The problem at this site was how to cover greasy side chains while also satisfying the glutamines, serines and charged groups scattered among them. The target was a DUF1795 domain-containing protein from Betaproteobacteria, and the binder was a helical miniprotein of 63 residues. Every structure and outcome here was computed, and none was measured at the bench.

Target sequence: MHNDTDRIHFHEGSIALPPGFEDRTTNLFVPTDPATQPNLSVARDWLKDGEALAAYVDRQLGVLKARMPGHRLLSRQAEQLGPDARVLDGERIDATYRSGSQTIRQRQAVFVVAPRRALIFTASSPAALDEAFEAFWRAWLGGYRSPDSPQDSSPNHPD

Starting binder: LREQILALLARILREFEVFMAEAVTSMVVFFFQEHGDGDDNEEAAEEFLEELREIYERWKEAQ

The binder's second helix lay against the target's strands and a neighboring helix, with its first and third helices adding contacts at the edges. Each variant was compared with the baseline, meaning the best design up to that point.

The first variant had asparagine in place of Glu22, a second-helix residue that hydrogen-bonded to target Ser41 and touched Ala43. The binder was predicted to bind about as before, so the baseline stayed. Asn22 bonded to target Gln106, Gln108 and Thr122, while binder Gln33 lost its bond to target Asn39, probably a roughly even trade.

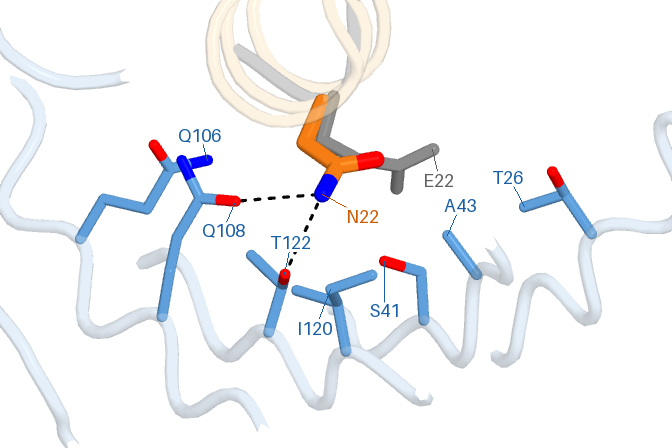
Asparagine (orange) in place of binder Glu22 (gray), with target residues including Ser41, Gln106 and Gln108 in blue. In every panel, a dashed line is a polar contact in that particular model; a bond that most other predictions lack is treated as absent in the text.

Next came arginine in place of first-helix Leu13, which grazed target Arg24, and valine in place of second-helix Ala23, which met target Met68 and Tyr97. Benchmarked against the baseline, the pair ranked higher for predicted binding and was carried forward. Arg13 hydrogen-bonded to target Thr26, and Val23 rested on target Tyr97 without the former backbone bond. Either arginine's polar reach or valine's added bulk could have helped.

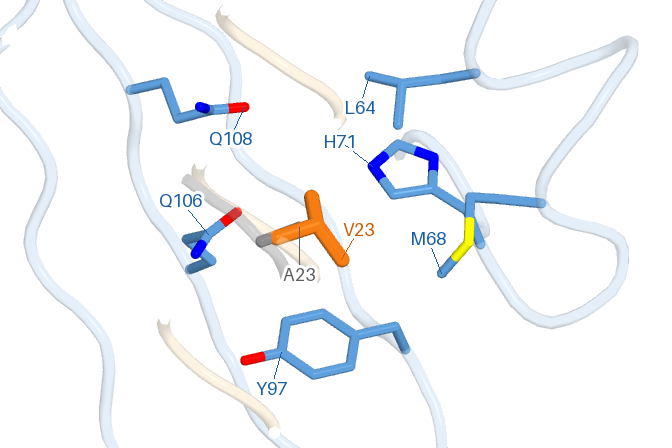
Valine in place of Ala23, with target Leu64, Met68 and Tyr97.

On the third helix, Trp59 lay against target Val63 and Arg67. With tyrosine in its place, predicted affinity rose, and this became the baseline. Tyr59 kept those neighbors and added a backbone hydrogen bond with target Arg67, so the smaller ring may have allowed a better seat.

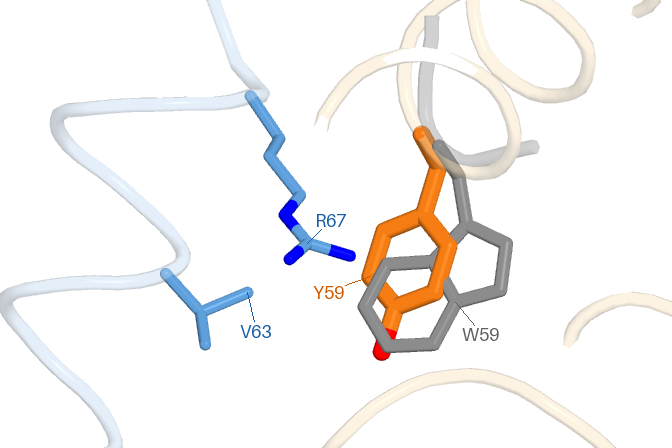
Tyrosine in place of Trp59, with target Val63 and Arg67.

Glutamate in place of Val18 was paired with histidine in place of Met27, both on the second helix. The valine had contacted target Asp45, Gln60 and Ile120, and the methionine target Met68, Tyr97 and Ser99. The pair appeared to compromise modelled binding severely. No reliable placement emerged, so contacts could not explain it, although a carboxylate beside target Asp45 was a plausible liability.

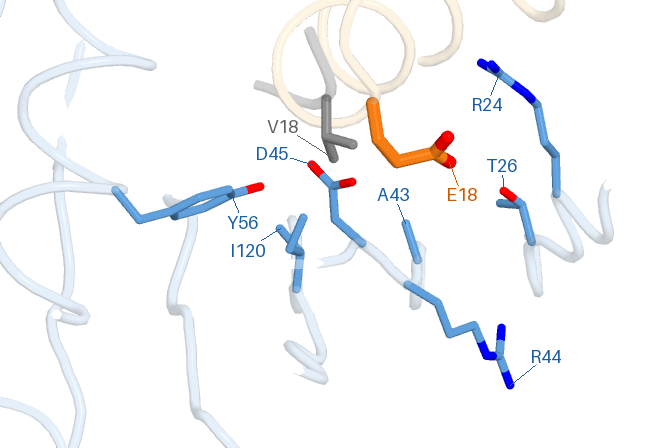
Glutamate in place of Val18, with target Asp45 and Ile120.

Another variant put threonine in place of Arg14, which had a backbone bond with target Arg24, and glutamine in place of Glu17. That loop glutamate formed a salt bridge with target Arg59, bonded to Gln60, touched Val63 and sat near the like-charged Asp45. The binder was predicted to bind less readily. Thr14 kept the backbone bond and Gln17 hydrogen-bonded to target Arg59 and Gln60, so losing either charge might have been the cost.

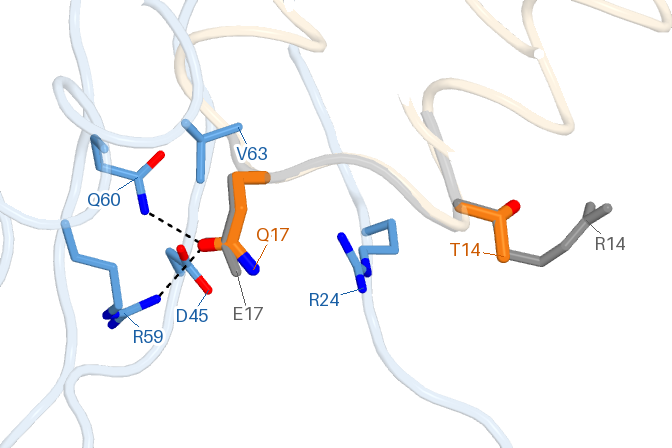
Glutamine in place of Glu17 and threonine in place of Arg14, with target Arg24, Arg59 and Gln60.

Tyrosine in place of Arg13, the partner of target Thr26, came with leucine in place of the salt-bridging Glu17. This variant ranked far below the baseline for predicted binding. Tyr13 still bonded to target Thr26, but Leu17 offered only packing, and binder Tyr59 lost its backbone bond. The loop looked the likelier culprit, though neither change was isolated.

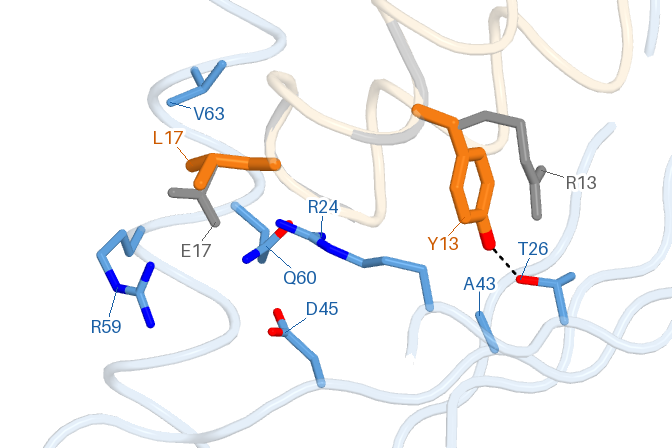
Leucine in place of Glu17 and tyrosine in place of Arg13, with target Thr26, Arg59 and Gln60.

Binder Tyr59 and Ala62 both leaned on target Arg67. With isoleucine in place of the first and glycine in place of the second, expected affinity fell sharply. Ile59 lost target Val63 and the backbone bond with Arg67, which Gly62 scarcely reached. Losing the aromatic ring may have loosened this end of the helix.

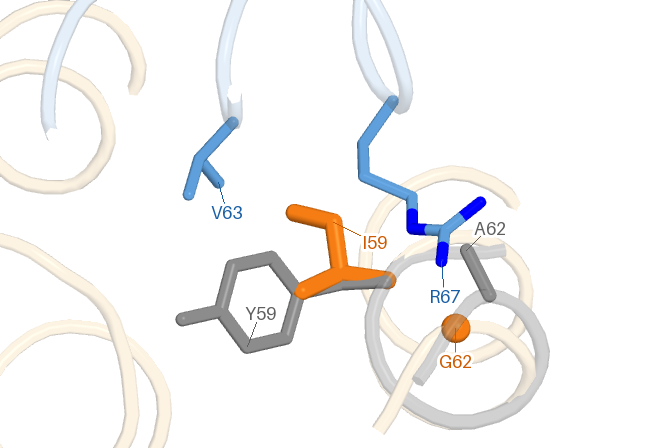
Isoleucine in place of Tyr59 and glycine in place of Ala62, with target Val63 and Arg67.

Asparagine in place of Glu17, the partner of target Arg59, was then tried alone. It appeared to compromise predicted binding badly. Asn17 kept target Gln60 and Val63 but not Arg59, while binder Met20 left target Val63 and binder Tyr59 lost its backbone bond. The shorter amide perhaps gave up the salt bridge with nothing to compensate.

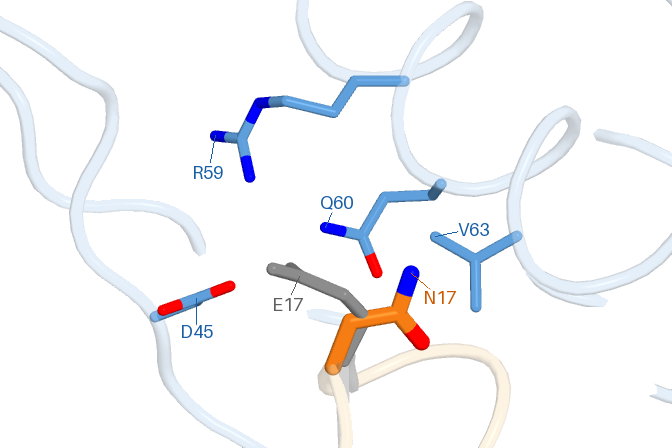
Asparagine in place of Glu17, with target Arg59, Gln60 and Val63.

Leucine in place of Glu17 returned alongside histidine in place of Phe19, whose ring sat at the start of the second helix in a pocket including target Leu64, Ile93, Val110 and Ile120. The binder was expected to bind much less readily. His19 kept the backbone bonds with target Gln60 and Gln108 but missed Leu64 and Ile93. Poorer pocket filling and the absent salt bridge could both have contributed.

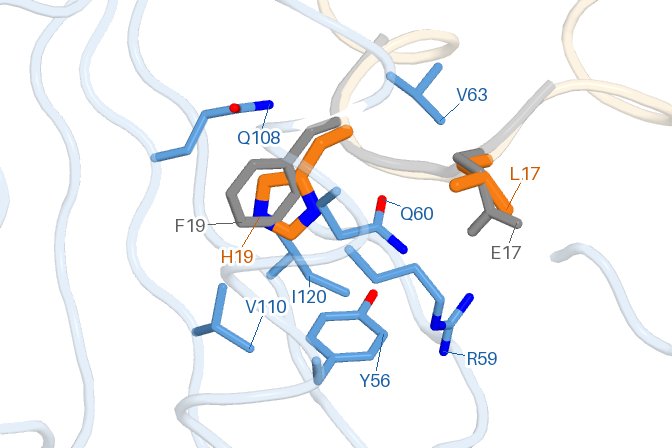
Histidine in place of Phe19 and leucine in place of Glu17, with target Arg59, Gln60, Val110 and Ile120.

Lysine in place of the acidic Glu17 was combined with glycine in place of Met20, which covered target Val63, Leu64, Arg67 and Met68. Against the baseline, computed binding ranked far lower. Lys17 brought positive charge near target Arg59, and Gly20 hardly touched the target helix, suggesting repulsion, lost packing or both.

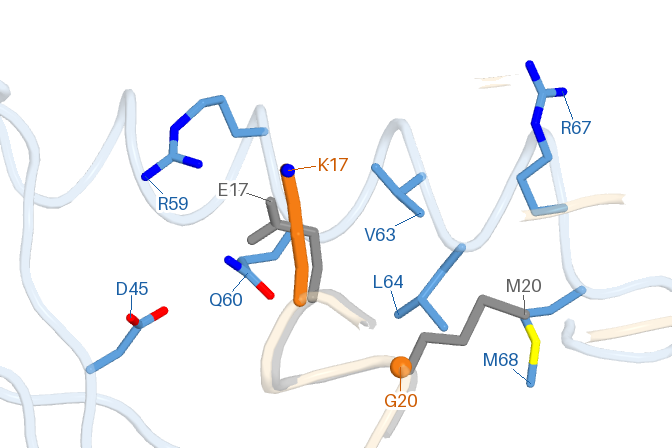
Lysine in place of Glu17 and glycine in place of Met20, with target Arg59, Leu64 and Met68.

When lysine in place of Glu17 was paired instead with aspartate in place of Ala62, a neighbor of target Arg67, predicted affinity fell. Asp62 gained a salt bridge with that arginine, but Lys17 again faced target Arg59. Any benefit from the new ion pair was apparently outweighed.

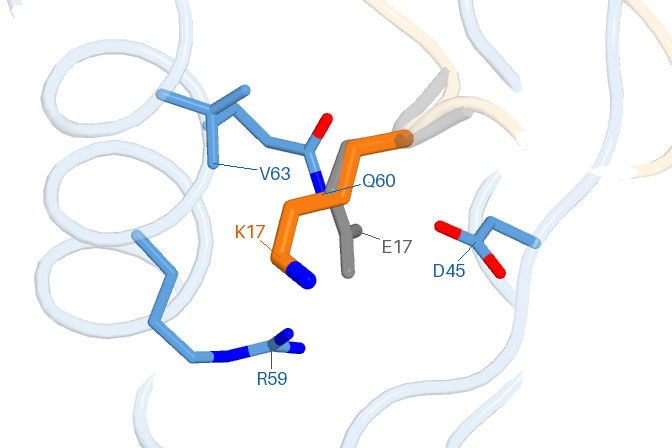
Lysine in place of Glu17, with target Asp45, Arg59 and Gln60.

Arginine in place of Glu22 revisited the position beside target Ser41 and Ala43. In the prediction, it appeared to compromise binding. Arg22 turned to target Gln106 and Gln108, while binder Arg13, Met20 and Gln33 gave up contacts. Its bulk may have shifted the binder.

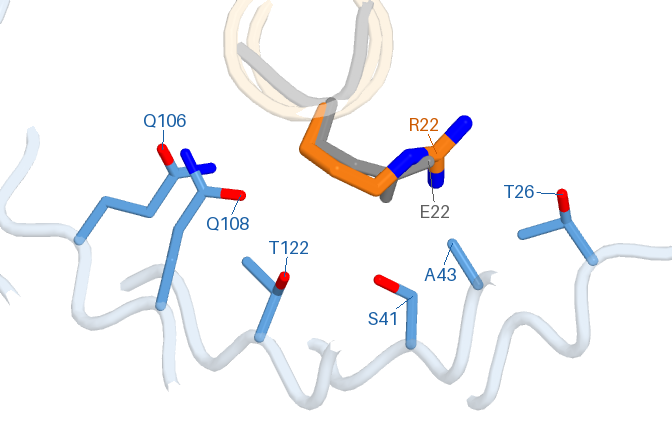
Arginine in place of Glu22, with target Ser41, Gln106 and Gln108.

Asparagine in place of Glu22 was tried again, now with histidine in place of Phe30, a second-helix residue lying on target Ile104, Ser124, Ser125 and Pro126. The binder was predicted to bind more readily, and both substitutions entered the baseline. His30 kept most of the packing and hydrogen-bonded to target Asn39 and Ser124. Binder Asn22 engaged target Gln106 and Gln108, and binder Met27 and Glu34 gained bonds with target Ser99 and Ser101, respectively. Asparagine's earlier neutrality pointed toward the histidine, but that test used a different baseline, and the two may have cooperated.

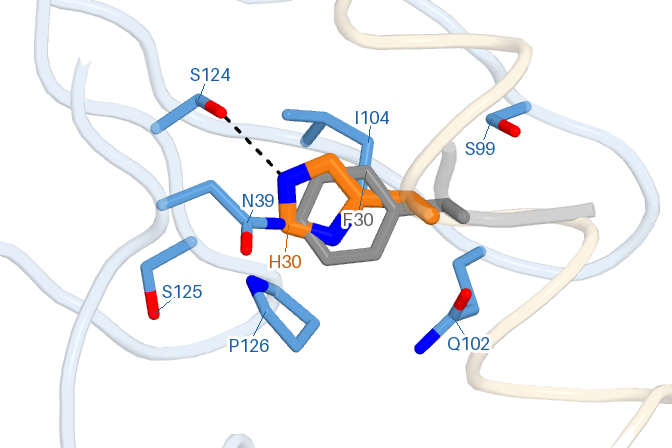
Histidine in place of Phe30, with target Asn39, Ile104 and Ser124.

Lysine in place of Arg2 and tyrosine in place of His35 altered positions with no lasting target contact. The variant ranked about level for predicted binding and was not kept. Lys2 stayed clear and Tyr35 only brushed target Gly100 and Ser101, probably too little to matter.

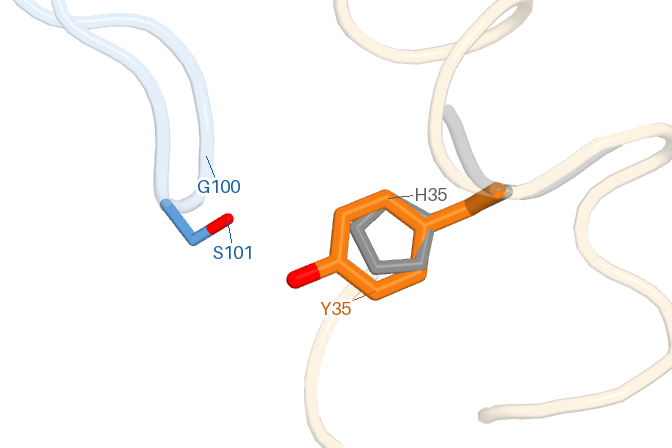
Tyrosine in place of His35, with target Gly100 and Ser101.

With proline in place of Glu17, still the partner of target Arg59 and Gln60, predicted affinity held, and the baseline stayed. Pro17 touched only target Val63, so the salt bridge was dispensable in this setting. Proline may have compensated by restraining the loop, which the other replacements could not do in the same way.

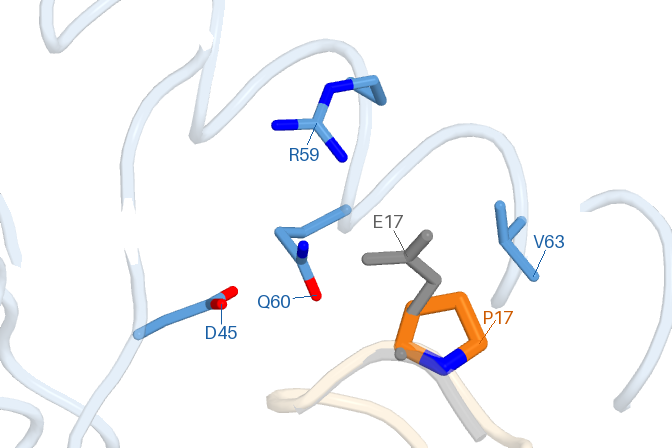
Proline in place of Glu17, with target Arg59, Gln60 and Val63.

Glutamine in place of Phe19 changed the pocket residue alone. It appeared to compromise computed binding severely. Gln19 bonded to target Gln60 and Gln108 but lost Tyr56, Leu64, Ile93 and Val110. A polar amide was presumably a poor match for that largely nonpolar lining.

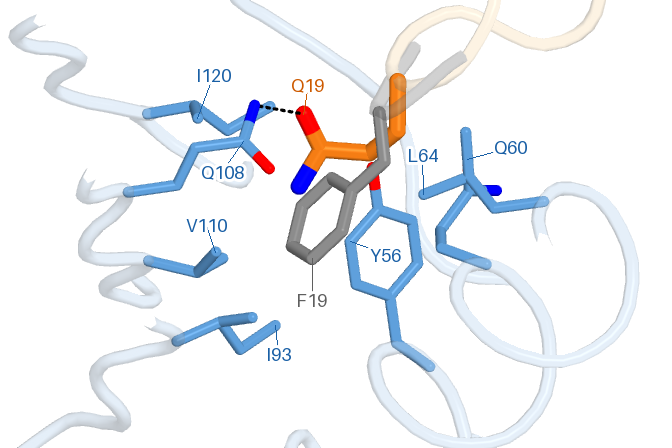
Glutamine in place of Phe19, with target Tyr56, Leu64, Ile93 and Val110.

Proline in place of Glu17 was then joined by glycine in place of Ala62, changing the neighbors of target Arg59 and Arg67. The binder was predicted to bind much as before, and neither was kept. Pro17 again touched target Val63, and Gly62 only skimmed target Arg67. The alanine thus seemed to matter little, which cast suspicion on Ile59 in the earlier pairing with glycine.

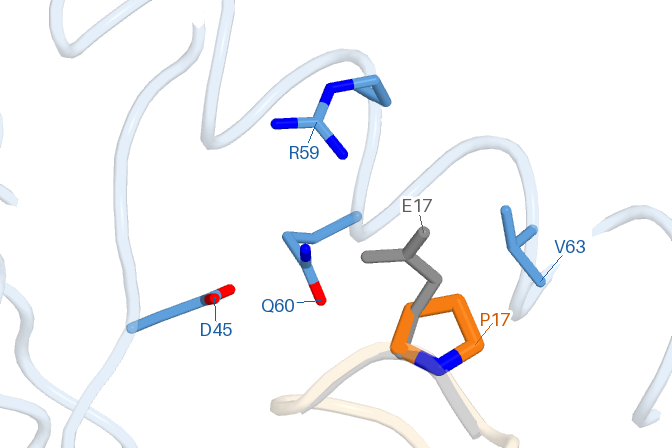
Proline in place of Glu17, with target Asp45, Arg59 and Val63.

Histidine in place of Asn22 changed the partner of target Gln106 and Gln108. This variant ranked below the baseline for predicted binding. His22 bonded to target Ser41 instead, while binder Val18 lost target Ile120 and binder Phe19 lost target Gln108. As with arginine, a bulkier group here may have unsettled its neighbors.

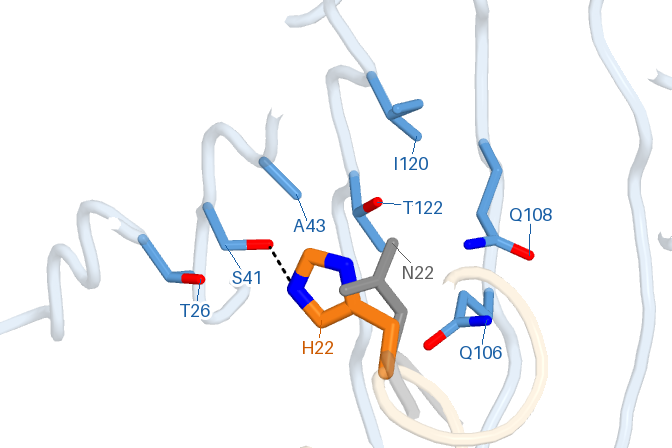
Histidine in place of Asn22, with target Ser41, Gln108 and Ile120.

With serine in place of the pocket-filling Phe19, expected affinity fell. Ser19 contacted only target Gln60, probably leaving the pocket unfilled. The contacts did not explain why this cost less than glutamine had.

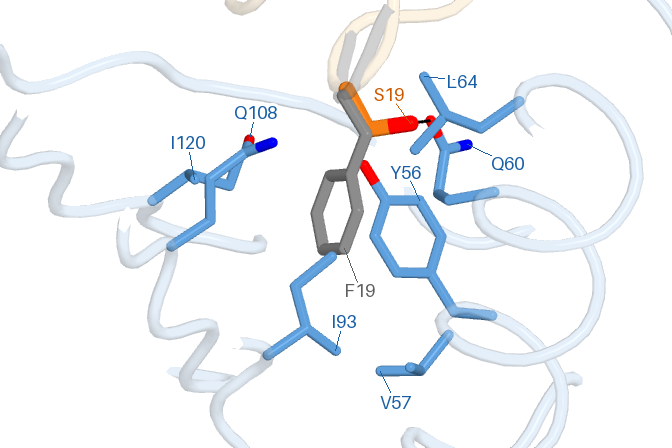
Serine in place of Phe19, with target Gln60, Leu64 and Ile93.

The best design overall carried Arg13, Asn22, Val23, His30 and Tyr59. It ranked far above the start for predicted binding, with a confidently modelled interface.

Final binder: LREQILALLARIRREFEVFMANVVTSMVVHFFQEHGDGDDNEEAAEEFLEELREIYERYKEAQ

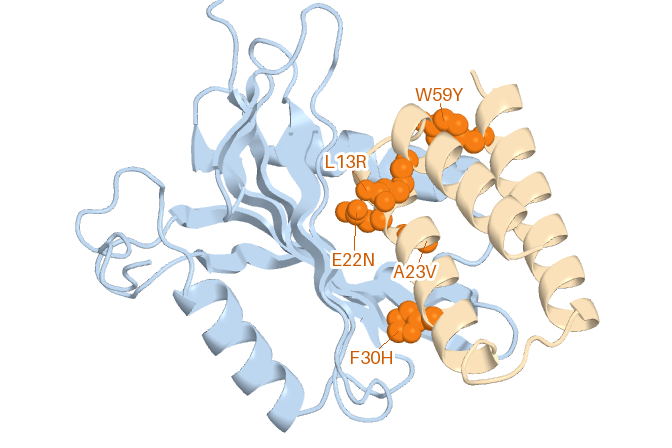
The final complex, with the target pale blue, the binder pale orange and side chains that differ from the start as orange spheres.

The predictions favored a hydrophobic anchor at the start of the binder's second helix, above all Phe19 among target Tyr56, Leu64, Ile93, Val110 and Ile120. Nonpolar binder residues Val18, Met20 and Met27 also looked worth keeping, though each was changed only in a pair. Along that helix, the favored combination was a compact Asn22 by target Gln106 and Gln108, and a hydrogen-bonding ring, His30, by target Asn39 and Ser124. Binder Arg13 and Val23 were favored together, tyrosine suited position 59 against target Arg67, and loop position 17 accepted glutamate or proline.

On the binder, the predictions argued against smaller polar residues at 19, arginine or histidine at 22, and asparagine at 17. Paired substitutions also cautioned, less conclusively, against lysine or leucine at 17, an acid at 18, glycine at 20 and losing the aromatic ring at 59.